The target was a barstar (barnase inhibitor) domain-containing protein from Streptomyces.

Target sequence: MSGYLVPDRFDVIAYNADHQASAILRWVGENHDFTMTADGPWGQVSGKGADCFDALSRIREQLEPAGWFLGVNGARRDTWPSGSCRGAGGFLVCHLTPGVLPRREDLIQTFHEAPRETLATVAEQIHFEEQWRTSL

Starting binder sequence: MKKLFENFNSIRKLFRYINKKLEENGDPEEVLRILKEALSSSDVDEEDKFVLEFLIEMAEQYQKRKKKKR

This is the structural model for those sequences.
Amino acid sequence: MSGYLVPDRFDVIAYNADHQASAILRWVGENHDFTMTADGPWGQVSGKGADCFDALSRIREQLEPAGWFLGVNGARRDTWPSGSCRGAGGFLVCHLTPGVLPRREDLIQTFHEAPRETLATVAEQIHFEEQWRTSL
Amino acid sequence: MKKLFENFNSIRKLFRYINKKLEENGDPEEVLRILKEALSSSDVDEEDKFVLEFLIEMAEQYQKRKKKKR
């Protein structure tokens, strides 16, 4: 349990319309092979990825059809991990502002709490990053 | 000493190395020494510095968790 440098459990808030509920994210893995589980009102879902951001995205894709959104920075429309963030397991993301290169203060923790209004689908997040990349 | 052209792969290799060290002997002090040495290198760009600072923070938190179990 406590064998990982980064904590292997995050207690988070999930949102659905006007409701919110507690959820638990857990992860295991190393290198390019991470598995994450999310326990919440939906039961349990799991996702795999080359880092925890990718694993989180696989979980989010499963929750979105039921209207559930995880209130974490990695699920904001305007965040994305750099290559170095991915290399360190995907526990950091960059906050992206159109036309602007990220600064140190734009690096935030993937699984820290994010405001409900900033959350988006995985597809919306990918689109925002693509628009940001072309705006530079 | 790390070189700038190895930024992405260097962080991944370092992360894997320190996790292996932690698994082998459970000693966060050695991990902290390694990370602080990497952070002090003149070859580290600004983005990698923040990633290293995050890992140092995690190692310090790990150290506190280990002491509380005693």

All structures and all effects of sequence changes described here were computed, not measured.

The first trial swapped F to L at position 15, which left the binder's predicted hold on the target far looser than the starting design's. From the binder's first helix, F15 had lain against target A88 and G89, while leucine reached only A88. A broad ring probably covered these small residues better.

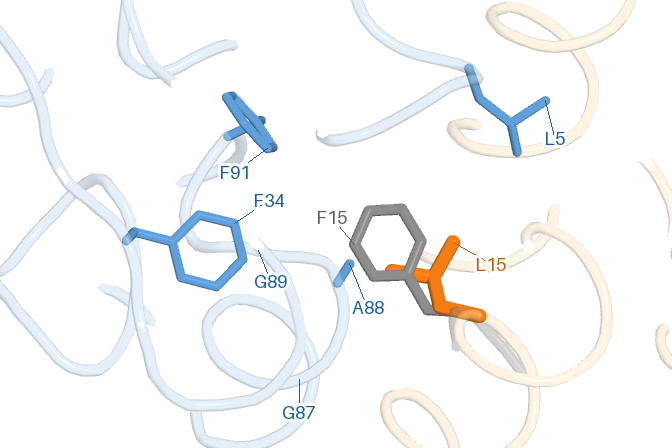
The swap F to L at position 15 near target A88 and G89, with the old side chain gray, the new one orange and target residues blue. The close-ups each come from a single predicted structure, whose polar contacts are dashed; the discussion ignores those that don't recur across predictions.

In comparison to the running best, the binder carrying F to N at position 15, R to P at 16 and L to F at 22 showed a large loss of predicted affinity. N15 traded the ring's contacts for a hydrogen bond to the target's G87 backbone, P16 hardly reached target N31, and F22 met target G3 instead of L5. Binder R12 also lost contacts. Proline may have strained the helix, but no swap could be blamed alone.

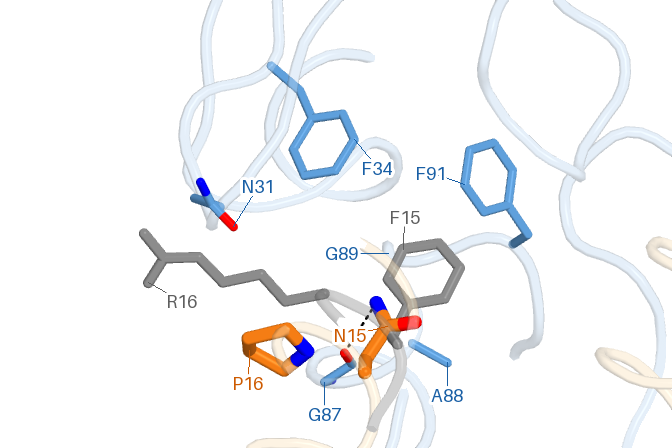
F to N at position 15 and R to P at 16, near target N31, G87, A88 and G89.

With L to S at position 22, the binder was predicted to bind far less tightly. Serine touched target Y4 in place of L5, and binder F54 came away from target V6. A small polar side chain was probably poor cover for the target's N-terminal stretch.

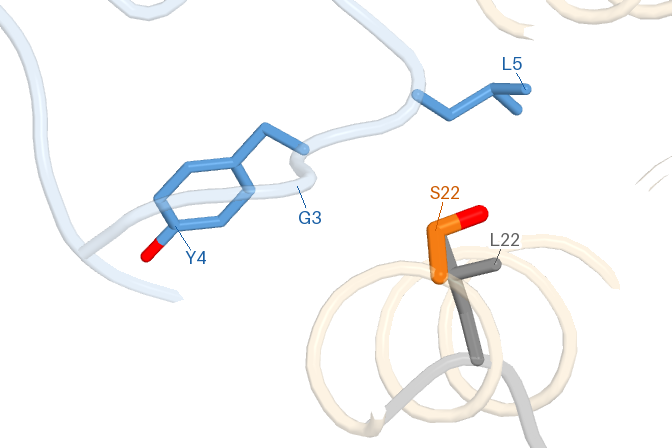
L to S at position 22, beside target G3, Y4 and L5.

After R to M at position 16, L to V at 22 and V to L at 51, the binder was expected to bind much less readily. M16 kept target N31, V22 touched Y4 as well as L5, and L51 reached beyond S84 to C85 and L92. Elsewhere, binder I11, R12 and Y62 lost contacts, which may have outweighed those additions.

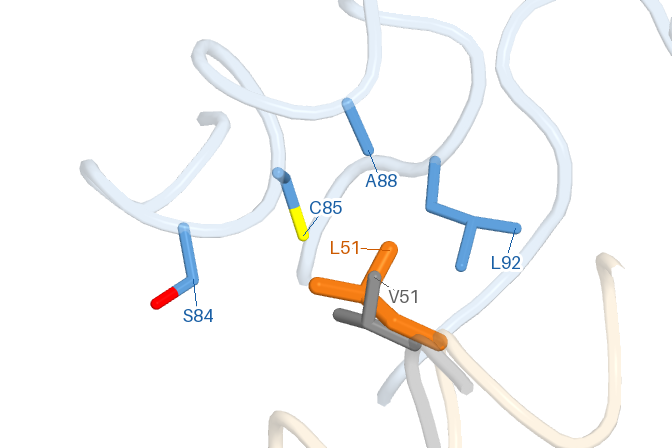
V to L at position 51, among target S84, C85, A88 and L92.

Swapping F to L at position 8 made about no difference to predicted complex formation. Both side chains rested on target G83 from a binder loop, so the ring seemed dispensable there. The swap was not kept.

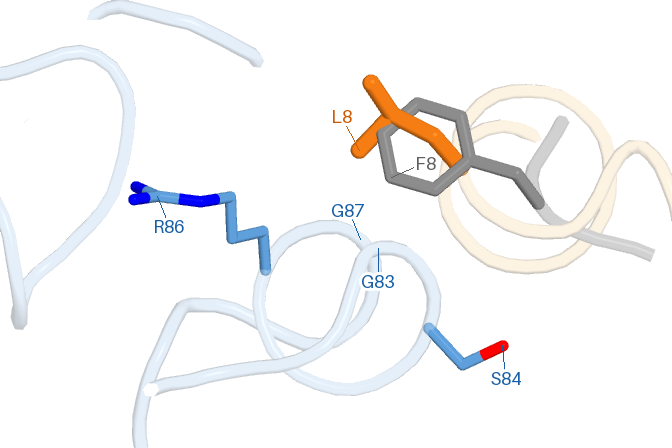
F to L at position 8, near target G83 and S84.

For I to M at position 11, computed affinity improved, and this design became the running best. Methionine, in the first helix, touched the same target residues as isoleucine: S84, G87 and A88. The contacts did not explain the gain, though a flexible, unbranched chain may have fitted this helical surface better.

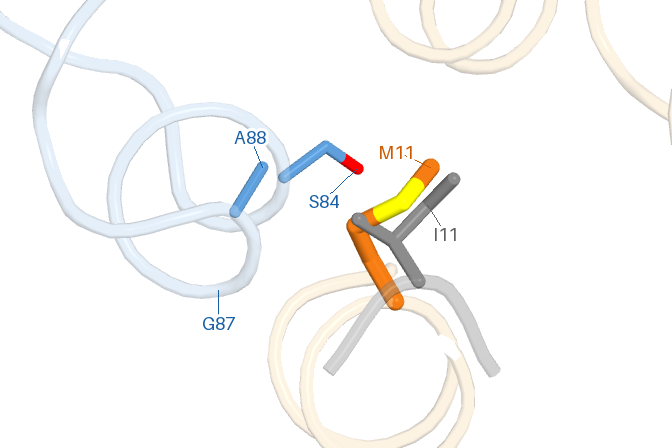
I to M at position 11, against target S84, G87 and A88.

The swap R to V at position 12 left the modelled hold looser than that of the running best. Valine still touched target H32 and G87 but could not make arginine's hydrogen bond to H32. A new bond from binder R16 to target N31 apparently did not compensate.

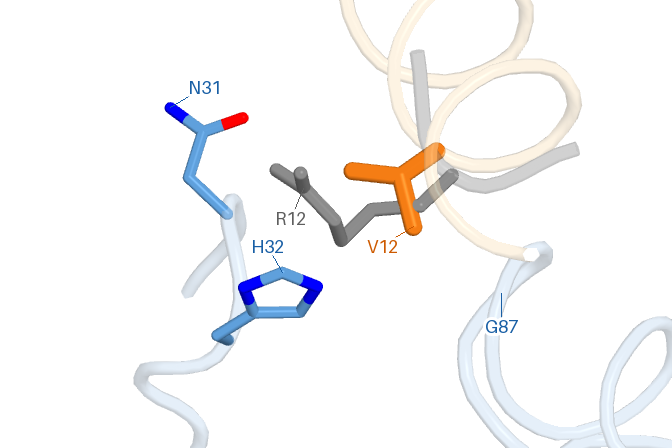
R to V at position 12, near target N31, H32 and G87.

The binder carrying R to Q at position 65 showed a loss of predicted affinity. From the third helix, R65 had hydrogen-bonded to the backbone of target Y4 and L5. Glutamine, probably too short, found no lasting partner. Binder M58 and Y62 also lost contacts with target V6 and Y4, respectively, despite gains along the first helix.

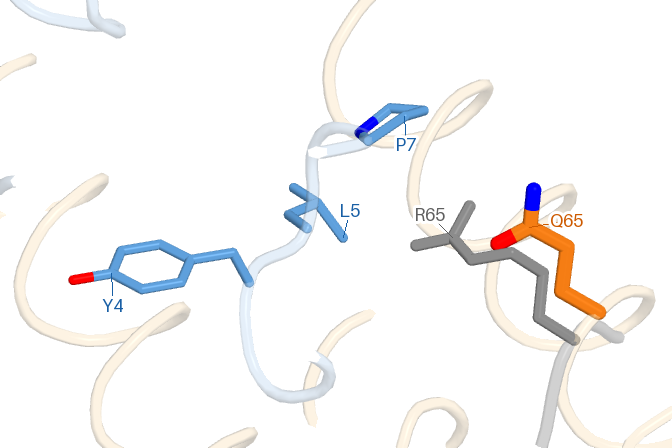
R to Q at position 65, beside target Y4, L5 and P7.

With L to F at position 22, F to D at 50 and L to R at 55, the binder was predicted to bind more tightly, and all three swaps entered the running best. The binder shifted on the target. F22 left target L5 for M1, S2 and G3, while D50 gave up L107 but stayed beside the positively charged R104. Where L55 had only grazed the target, R55 hydrogen-bonded to the backbone of Y4 and A88 and lay against A88 and L92.

Binder N19 also gained a hydrogen bond to target Y4, while binder E53 lost its salt bridge to R104. The new backbone bonds were a plausible source of the gain, but this trial could not apportion credit.

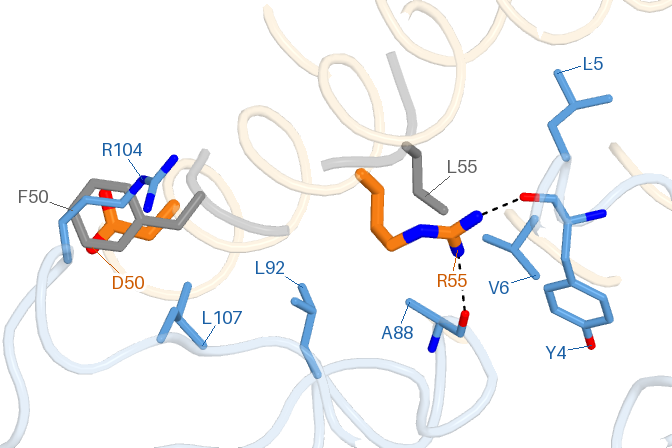
L to R at position 55 and F to D at 50, with target Y4, A88, L92, R104 and L107.

Given D to W at position 50, F to W at 54 and M to Q at 58, the binder was expected to bind far less readily. W50 spread across target P102, R103 and R104. W54 kept L92 but exchanged R104, L107 and Q109 for V6 and F91, and Q58 left L92 and Q109, just brushing L5. The binder moved and lost contacts with target P102 and W132 at its N-terminus, suggesting that the reshaped third helix no longer sat well.

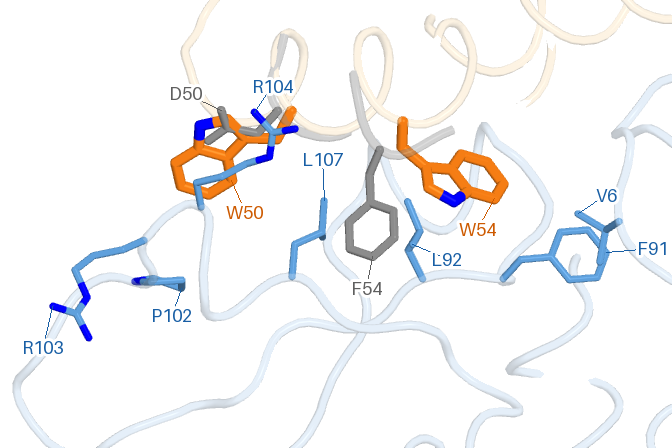
F to W at position 54 and D to W at 50, with target V6, F91, L92 and P102 to R104.

Swapping F to L at position 22, E to R at 23 and F to W at 54 reduced predicted complex formation. L22 lost target G3, while R23 turned a like-charge encounter with target E30 into a salt bridge. W54 hydrogen-bonded to the target's L107 backbone but lost Q109. Binder N19 and R55 lost their bonds to target Y4 and A88, respectively, which may have offset the new interactions.

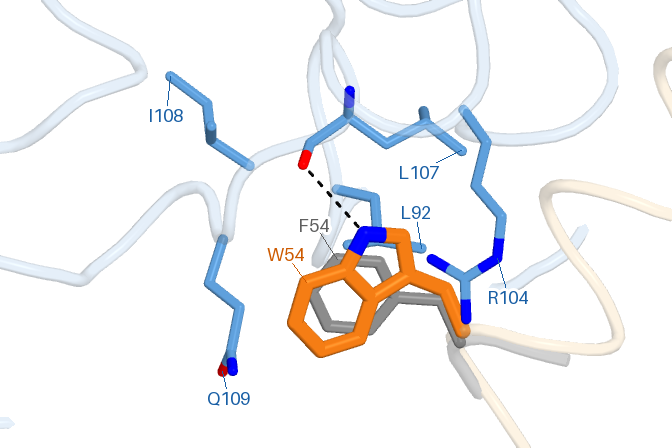
F to W at position 54, among target L92, R104, L107 and Q109.

For R to N at position 16, E to R at 23 and D to W at 50, computed affinity was essentially unaltered, and the running best stayed. N16 added a hydrogen bond to target N31, R23 paired with E30, and W50 covered P102 to R104. Binder P28 and V51 lost target M1 and L107, respectively. Unless effects cancelled, the three swapped positions were fairly tolerant.

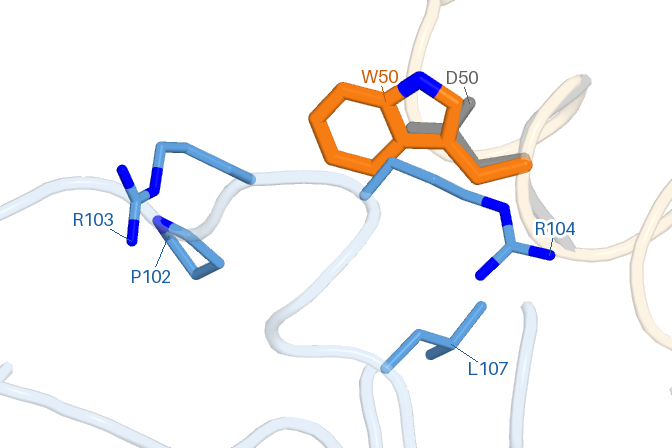
D to W at position 50, near target P102, R103 and R104.

The swap M to Q at position 58 left the predicted hold looser. Methionine had touched target L92 and Q109, whereas glutamine hydrogen-bonded to Q109 and lost L92. Nonpolar contact with the leucine was probably worth more than the added bond.

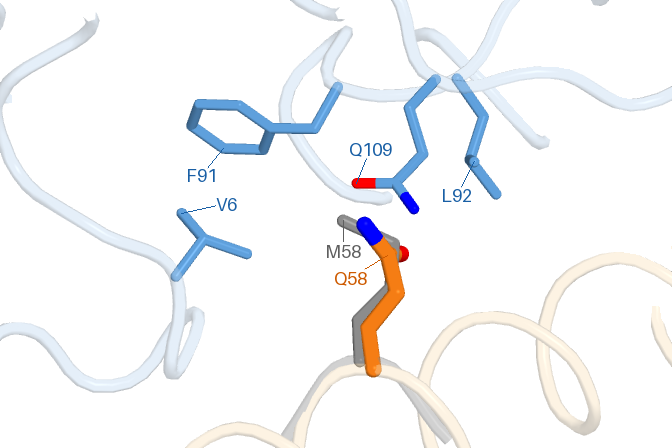
M to Q at position 58, near target L92 and Q109.

The binder carrying M to E at position 11, P to S at 28 and R to Y at 65 showed a large loss of predicted affinity. It could not be placed reliably on the target, so its contacts were unknown. Previously, M11 had covered target S84, G87 and A88, P28 had touched M1 and L5, and R65 had skimmed P7. Burying a charge at position 11 was one possible, untested cause.

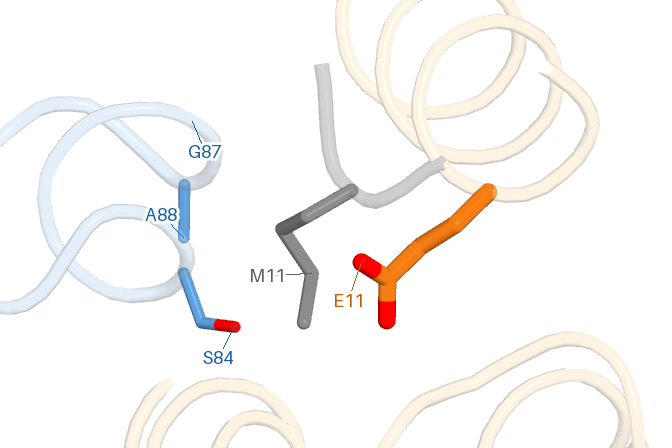
M to E at position 11 near target S84, G87 and A88, with the variant laid onto the earlier design's pose.

With R to M at position 55, the binder was predicted to bind far less tightly. Methionine could not form the hydrogen bonds to the target's Y4 and A88 backbone, and it only grazed A88. The binder shifted, and its N19 lost target Y4 and E30. This single swap suggested that arginine's reach and polar tip anchored the arrangement.

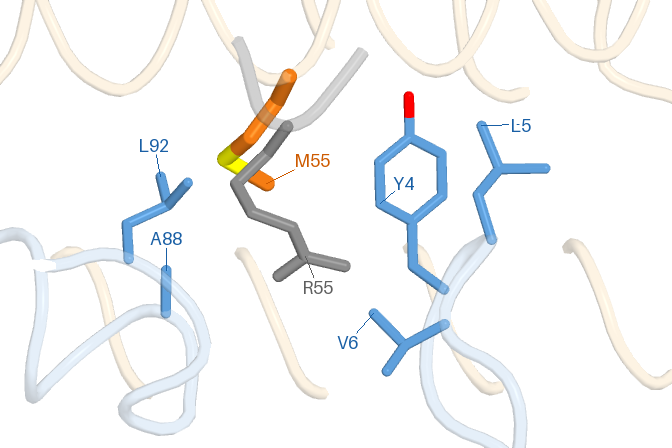
R to M at position 55, among target Y4, A88 and L92.

After R to L at position 12, the binder was expected to bind much less readily. Arginine had hydrogen-bonded to the backbone of target N31 and A50. Leucine instead lay among target V6, F34, A88 and F91 in a shifted pose, while binder L4, F5 and M11 lost contacts. As with valine, removing the hydrogen-bonding tip seemed costly.

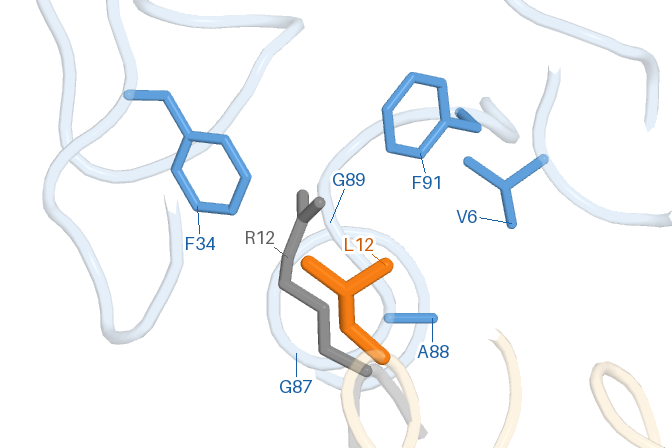
R to L at position 12 near target V6, F34, A88 and F91, with the old binder laid onto the new pose.

Swapping P to Y at position 28, E to L at 46 and R to M at 55 sharply reduced predicted complex formation. Y28 kept target L5 but lost M1, and neither residue at 46 made lasting contact. M55 again lacked the backbone bonds. Since that swap alone had caused a large predicted loss, it could have accounted for this one.

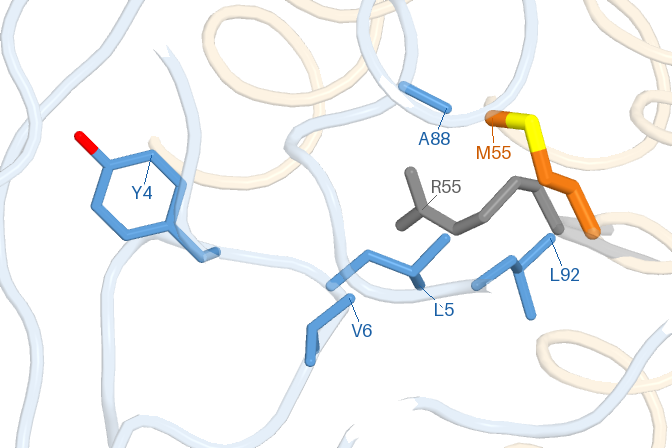
R to M at position 55, near target Y4, L5, A88 and L92.

For R to K at position 16, I to A at 18 and E to K at 57, computed affinity was about unchanged, and none was kept. K16 scarcely reached target N31, A18 lost G3, and K57 gave up the salt bridge to R104. Binder D50 formed its own bridge to R104, and binder N19 left target Y4 and E30 for G3, which may have compensated.

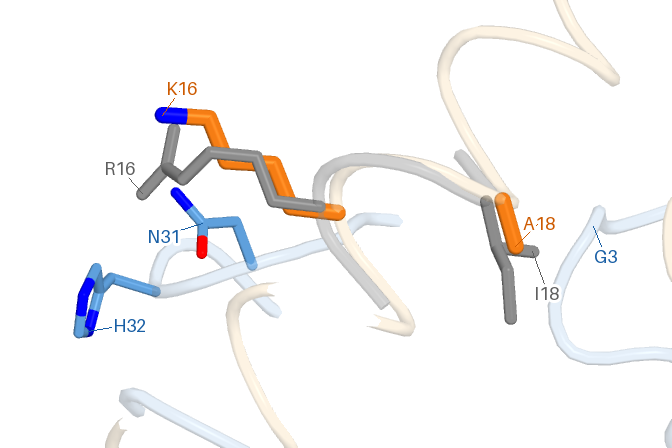
R to K at position 16 and I to A at 18, near target G3, N31 and H32.

The overall best came from the ninth trial and was predicted to bind far better than the starting design. It carried I to M at position 11, L to F at 22, F to D at 50 and L to R at 55.

Final binder sequence: MKKLFENFNSMRKLFRYINKKFEENGDPEEVLRILKEALSSSDVDEEDKDVLEFRIEMAEQYQKRKKKKR

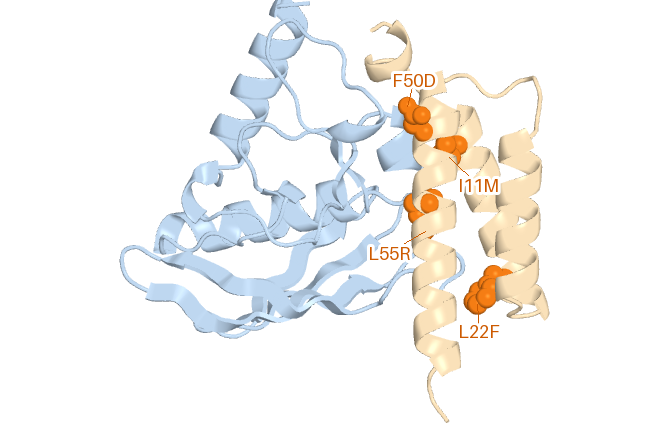
The final complex, with the target pale blue, the binder pale orange and side chains that differ from the start as orange spheres.

The predictions favored arginines at binder positions 12 and 55, reaching the target's backbone at N31 and A50 and at Y4 and A88, respectively. Around these they favored nonpolar cover: methionine at 11 over target S84, G87 and A88, phenylalanine at 15 against Y4 and A88, and methionine at 58 against L92. The best design also had phenylalanine at 22 on the target's N-terminus and at 54 against L92 and L107, though neither was tested alone. Arginine at 65 beat glutamine before the pose shifted but made little contact afterwards.

Binder position 8 accepted leucine, and 16, 18, 23, 50 and 57 tolerated some changes in combination, with an acidic side chain near target R104 in the best design. The predictions argued against nonpolar replacements at 12 or 55, smaller residues at 15, serine at 22 and glutamine at 58. Both designs with tryptophan at 54 also fared worse, alongside other swaps. Extra hydrogen bonds or salt bridges did not reliably raise predicted affinity when established contacts were lost.